# Designing a minibinder for a LysR family regulator

The target is a LysR family transcriptional regulator from an unclassified Mesorhizobium, possibly just one domain of it. All structures and binding outcomes here come from computation, not measurement.

Target sequence: MDHPYYSLPFLTELEMFEAFGRHRSLELAASEFNVAPDVVRRRIKAIEEELGVSLVARFGAGVTLTGPGEDLCRALSEIFRRASDVFGTLRR

Starting design: MSKKEILIEFGKDAFKELLSVISKLTGVDEDERRAIWRKFEKALDDIMSSDDDDETRMMHLLRIIFERAIKQLSRARAASSAEEEED

The two are predicted to dock like this:
């Protein structure tokens, strides 16, 4: 099963965090994965707990990421995009 | 560049970037970063030595980069915080 935006194998919680940061919306990110917004929020919280770092400052109206959240989101977006390009090369 | 070389370069670049970002966030020390990097290099070598085709290798590579790297870094941070990192 491929990620609908990047055409990549599904990479679960990190994909959901990146989509949340890109959309600045739980609903839009959840739509991308065809799940409820609460699923996205729980997955992001699980990442924060696992790392011991806050990534999201506000989930609701006026969504904001922390500085760490912005850095991680940016790195993930670049990595996912490059991964999609690599798959394109492999499939030629 | 061969497809194997593309996979190796992508894997090393992607993992290096992810390791750099998360290590800064979590404060994991340099000894632990090097240990995590060596484990990644071994996993990468194993993937490239397999009988799998290159797309399957890429799928395994992505799993190692994201799923296992997060767990290894979170374990390293927990150990570091319990011992020596700034209290």
């Amino acid at each position: 099963m491929d990620h609908p935006y990047y055409s990549l194998p599904f990479l679960t919680e990190l994909e959901m965090f990146e989509a949340f940061g890109r959309h600045r919306s739980l609903e839009l990110a959840a739509s991308e994965f065809n799940v409820a917004p609460d699923v996205v929020r729980r997955r992001i919280k699980a990442i924060e707990e696992e790392l011991g770092v806050s990534l999201v400052a506000r989930f609701g109206a006026g969504v904001t990421l922390t500085g760490p959240g912005e850095d991680l989101c940016r790195a993930l977006s670049e990595i996912f995009r490059r991964a999609s390009d690599v798959f394109g090369t492999l499939r030629r | 560049m061969s497809k194997k070389e593309i996979l190796i370069e992508f894997g090393k670049d992607a993992f290096k970037e992810l390791l750099s970002v998360i290590s800064k966030l979590t404060g994991v020390d340099e000894d632990e970063r090097r240990a995590i990097w060596r484990k990644f290099e071994k996993a990468l070598d194993d993937i490239m030595s397999s009988d799998d085709d290159d797309e399957t290798r890429m799928m395994h590579l992505l799993r190692i980069i994201f799923e296992r790297a997060i767990k290894q870094l979170s374990r390293a941070r927990a150990a570091s915080s319990a011992e020596e990192e700034e209290d």

The 87-residue minibinder lays its first and third helices against a largely nonpolar, helical surface. On helix 1, binder F10 touches target I79, R82, A83 and V86, while V21 and L25 lie farther along, near target P68, D71 and L72. On helix 3, binder M58 meets target A83, V86, F87 and L90, and F66 sits among target L11, L14, L76, I79 and F80. Binder D13 and E55 form salt bridges with target R82 and R91, respectively.

Every swap is in the binder. Each variant is built from, and compared with, the best design so far.

## Variant 1

What do A14W in helix 1 and E55Q and F66I in helix 3 do together?

Result: Predicted affinity falls sharply, and no reliable pose emerges. Tryptophan may crowd target I79, glutamine cannot keep the salt bridge to target R91, and isoleucine may underfill the nonpolar pocket that held binder F66. Any of these could contribute.

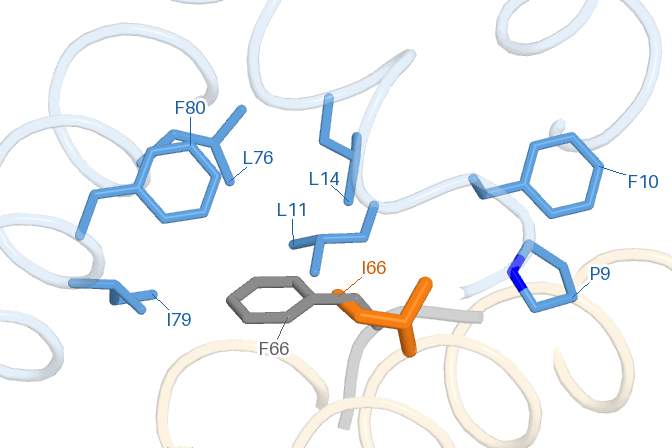
F66I among target L11, L14, L76, I79 and F80, with the old side chain gray, the new one orange and target residues blue. These views use one predicted model apiece and draw its polar contacts as dashes; only those that persist from model to model count as bonds in the text.

## Variant 2

How do F10K, F66P and R77F, in helices 1, 3 and 4, fare?

Result: They come out far behind in the prediction, with no trustworthy placement of the binder. Two aromatic rings leave the interface, and proline probably disturbs helix 3. The arginine that hydrogen-bonded to the backbone of target L51 also goes, so the causes cannot be separated.

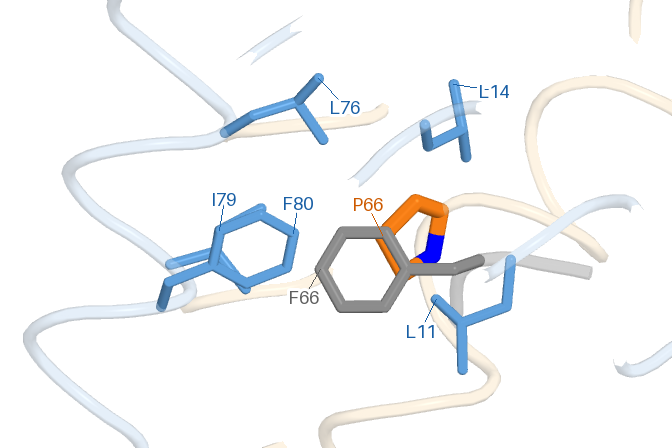
F66P with target L11, L14, L76, I79 and F80.

## Variant 3

What happens with D53S, in a loop?

Result: Predicted affinity is essentially unchanged, and the swap is not kept. Neither side chain steadily contacts the target. Hydrogen bonds appear elsewhere, to target E50 and the backbone of G52, without evident benefit.

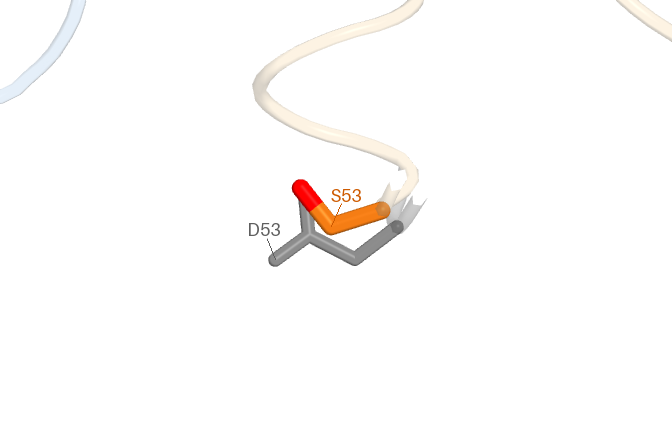
D53S, with no target residue near enough to draw.

## Variant 4

What is the effect of T26I in helix 1, with M58E and F66Y in helix 3?

Result: The set is predicted to impair binding severely. Binder E58 forms a salt bridge with target R91 but gives up methionine's contacts with target A83, V86 and L90. Binder Y66 loses target I79 and brings a hydroxyl into an oily pocket, while I26 only grazes target L51. Polar groups in nonpolar sites are a plausible cause.

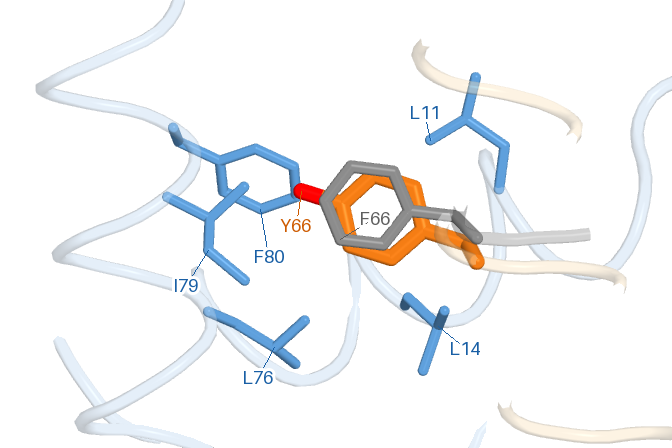
F66Y with target L11, L14, L76, I79 and F80.

## Variant 5

How do E17L and L25Y in helix 1 fare alongside E30P in helix 2?

Result: Predicted affinity rises, making this the best design so far, and all three swaps carry forward. Binder L17 offers target A75 and I79 a nonpolar partner in place of a charged one, and also reaches E78. Binder Y25 retains target V53 and P68 and adds a hydrogen bond to D71. Position 30 has no steady target contact before or after. The first two swaps look helpful, but neither is tested alone.

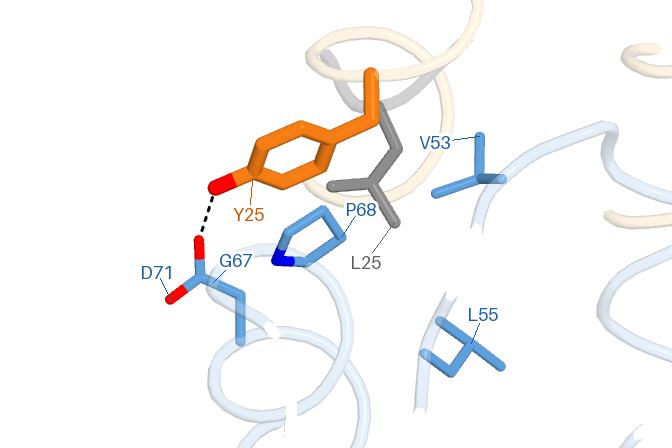
L25Y with target V53, L55, G67, P68 and D71.

## Variant 6

What follows from K3Y and L18P in helix 1, plus I70Q in helix 3?

Result: The variant lands far behind in the prediction. Binder Y3 loses lysine's hydrogen bond to the backbone of target L90. Binder Q70 hydrogen-bonds to target E50 but lets go of target L14 and L51. Proline may distort helix 1, which would fit binder F10 and A14 both losing target I79.

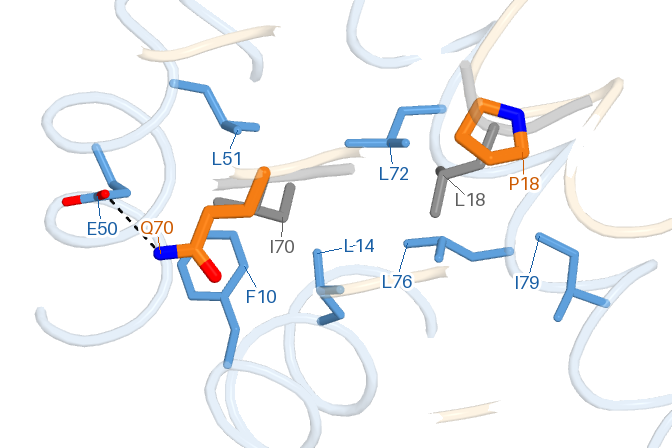
I70Q and L18P with target F10, L14, E50, L51, L72, L76 and I79.

## Variant 7

What do A14Y and V21E in helix 1 do with M59Y in helix 3?

Result: Predicted affinity drops steeply. Binder E21 trades valine's snug contact with target D71 and L72 for a negative charge that probably repels D71. The bulky binder Y14 reaches target R82, and binder D13 loses its salt bridge there. Binder Y59 merely brushes target F87, whereas methionine rested against target Y5, Y6 and F87.

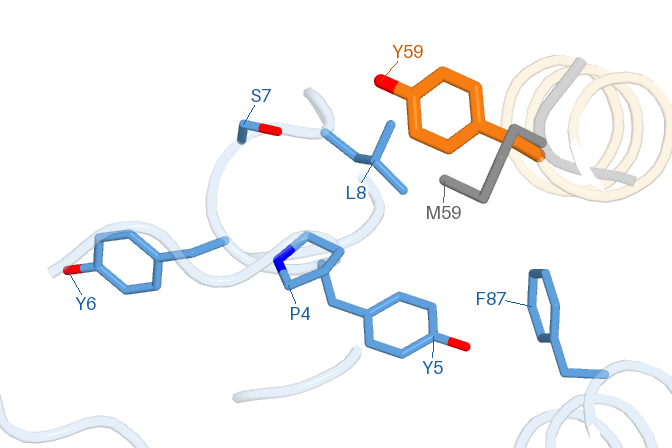
M59Y with target P4, Y5, Y6, S7, L8 and F87.

## Variant 8

Does R63H, in helix 3, make a difference?

Result: The prediction stays about level, so R63 remains. Arginine lies against target L8, while histidine only skims target P9. This contact with a target loop seems to matter little.

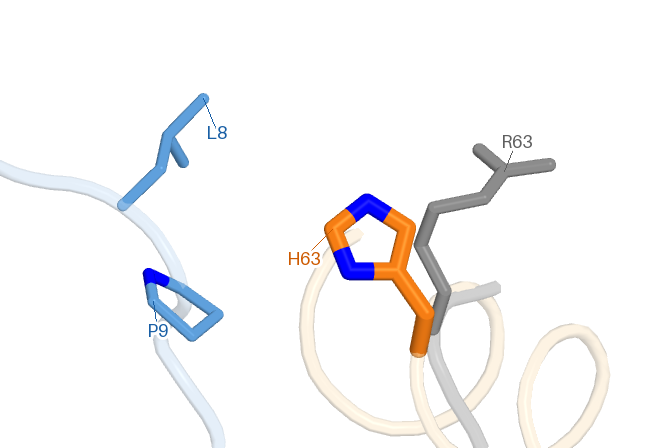
R63H beside target L8 and P9.

## Variant 9

How do Y25E, M59K and S80K, in helices 1, 3 and 4, compare?

Result: Together they are predicted to impair binding. Binder E25 still touches target V53 and P68, but a like charge replaces the hydrogen bond to target D71. Binder K59 keeps target F87 and loses Y5 and Y6. Position 80 stays clear of the target. Repulsion and lost aromatic contacts may both contribute.

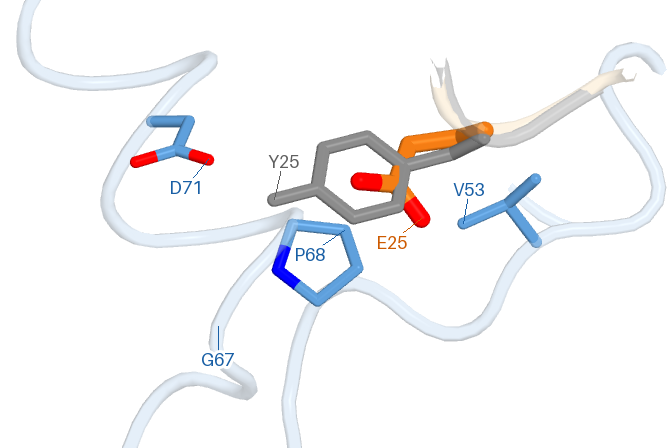
Y25E with target V53, G67, P68 and D71.

## Variant 10

What does R77Y, in helix 4, do on its own?

Result: It comes out ahead in the prediction and is kept in the new best design so far. Tyrosine has no steady target contact, and arginine's hydrogen bond to the backbone of target L51 is gone. However, binder R75 now makes a backbone-to-backbone hydrogen bond with target L51, binder S74 settles against that same leucine, and binder I22 meets target L72. The benefit therefore seems indirect.

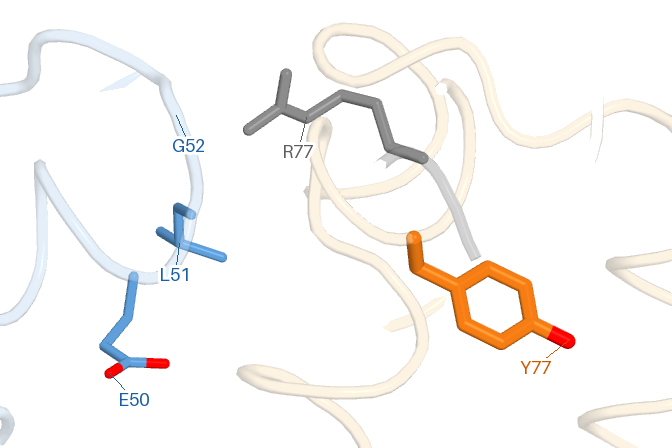
R77Y near target E50, L51 and G52.

## Variant 11

What happens with M58L, in helix 3?

Result: Predicted affinity falls. Leucine keeps target V86, F87 and L90 but misses A83, and binder L62 loses target F87. Methionine's longer, unbranched chain probably fits this site more fully.

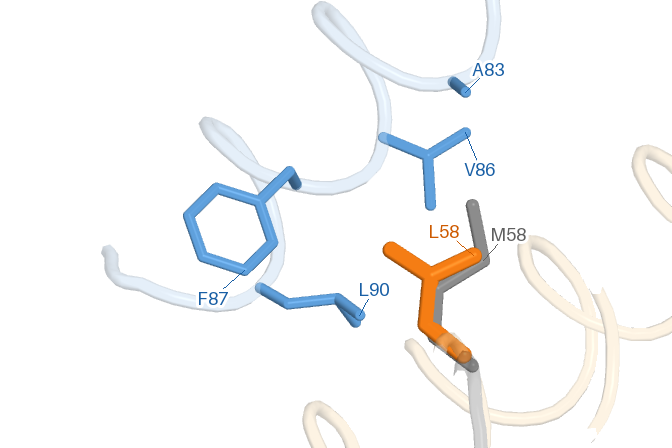
M58L with target A83, V86, F87 and L90.

## Variant 12

How does A43V, in helix 2, fare?

Result: It comes out behind in the prediction. Neither residue steadily touches the target, so direct contacts do not explain this. The contacts that arrived with R77Y disappear, perhaps because the larger valine shifts the binder's helices.

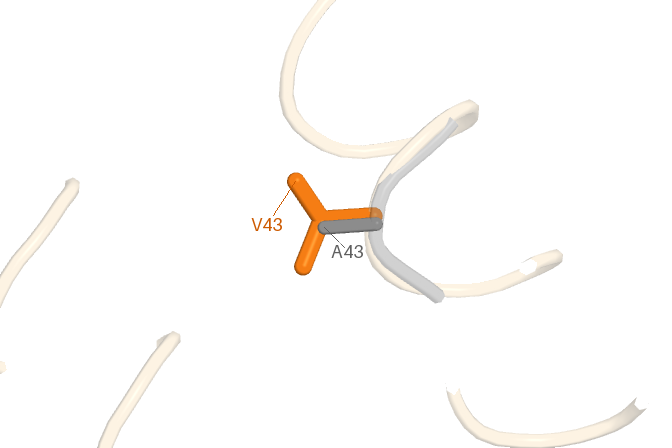
A43V, with no target residue within drawing range.

## Variant 13

What is the effect of T26Y, in helix 1?

Result: The swap is predicted to impair binding. Threonine lightly touches target L51 and V53, and tyrosine does no more than graze target G52 and V53. Meanwhile binder V21 and I22 lose target L72, and binder L17 loses target A75, suggesting that the ring nudges helix 1 out of place.

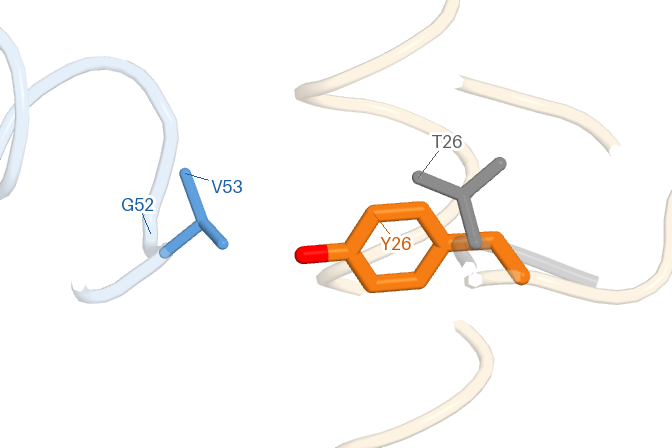
T26Y near target G52 and V53, with the old binder laid onto the new pose.

## Variant 14

What does M58I, in helix 3, do?

Result: Predicted affinity falls a long way. Isoleucine holds target V86 and F87 but reaches neither A83 nor L90. It branches closer to the backbone than leucine does, which may explain its poorer reach and larger penalty.

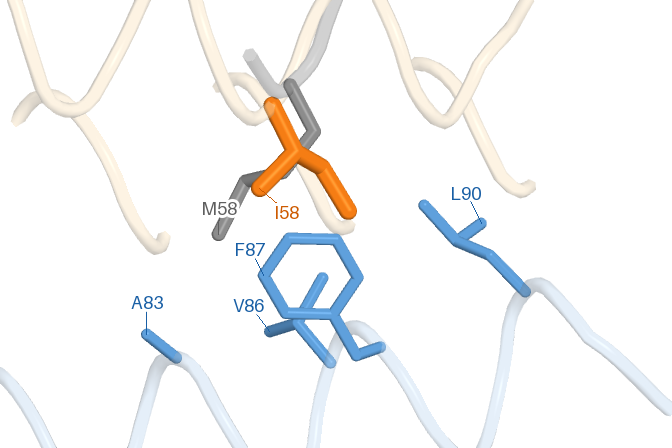
M58I with target A83, V86, F87 and L90.

## Variant 15

How do E9D and L18M in helix 1 fare with D54N in helix 3?

Result: The combination comes out behind in the prediction. Binder M18 adds target L72 to its contact with I79, but binder V21 and I22 lose L72, so methionine may simply displace its neighbors. Binder N54 moves closer to target L90, and position 9 stays only lightly in touch with target R82. No single swap can be blamed.

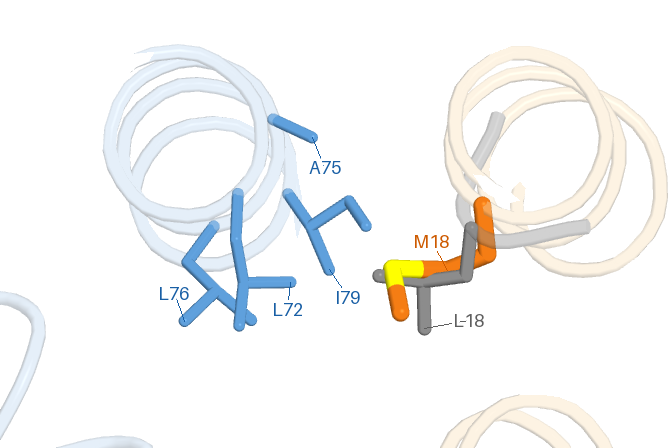
L18M with target L72, A75, L76 and I79.

## Variant 16

What follows from I6M and F10L in helix 1, plus L62V in helix 3?

Result: They are predicted to impair binding greatly. Binder L10 no longer reaches target I79, binder M6 shifts from target V86 to T89, and binder V62 leaves target F87 for L11. All remain nonpolar, so size and shape probably matter here as well as oiliness.

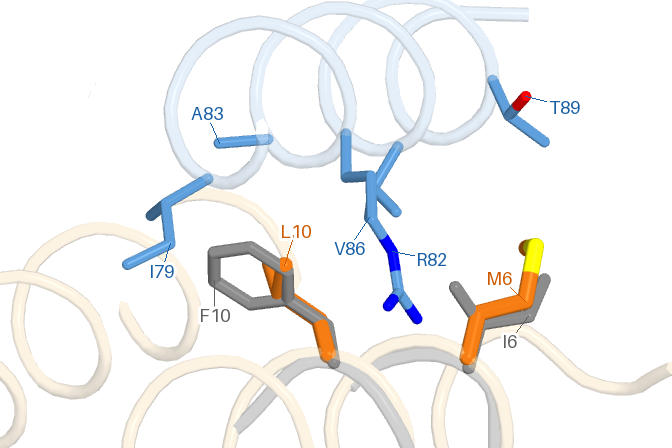
F10L and I6M with target I79, R82, A83, V86 and T89.

## The final design

The best design overall is variant 10, carrying E17L, L25Y, E30P and R77Y. It is predicted to bind better than the starting design, and its interface is modelled with confidence.

Final sequence: MSKKEILIEFGKDAFKLLLSVISKYTGVDPDERRAIWRKFEKALDDIMSSDDDDETRMMHLLRIIFERAIKQLSRAYAASSAEEEED

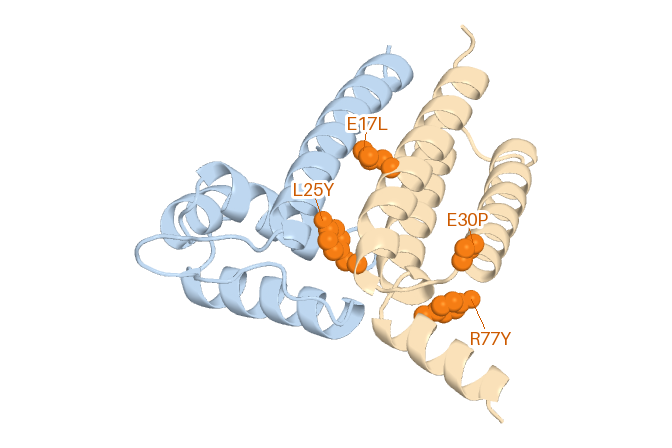
The whole final complex, with the target pale blue, the binder pale orange and side chains that differ from the start as orange spheres.

## What this target wants

The predictions favor close-fitting nonpolar side chains on binder helices 1 and 3. The clearest case is methionine at 58, spanning target A83, V86, F87 and L90, where even leucine and isoleucine fall short. They also favor keeping binder F10 and F66 on target I79 and its surroundings, supported by I6, A14, L18, V21, M59, L62 and I70, although these were changed only in combinations.

Toward the edges, the favored design has leucine at 17, tyrosine at 25 hydrogen-bonding to target D71, and acidic residues at 13 and 55 paired with target R82 and R91. Tyrosine at 77 appears to help indirectly, by letting nearby binder residues settle against target L51.

The predictions disfavor tyrosine at 26 and valine at 43. On the weaker evidence of combined swaps, they also argue against negative charge near target D71, proline within the contacting helices, bulky rings at 14, and polar groups in the nonpolar sites, even when these gain a hydrogen bond or salt bridge.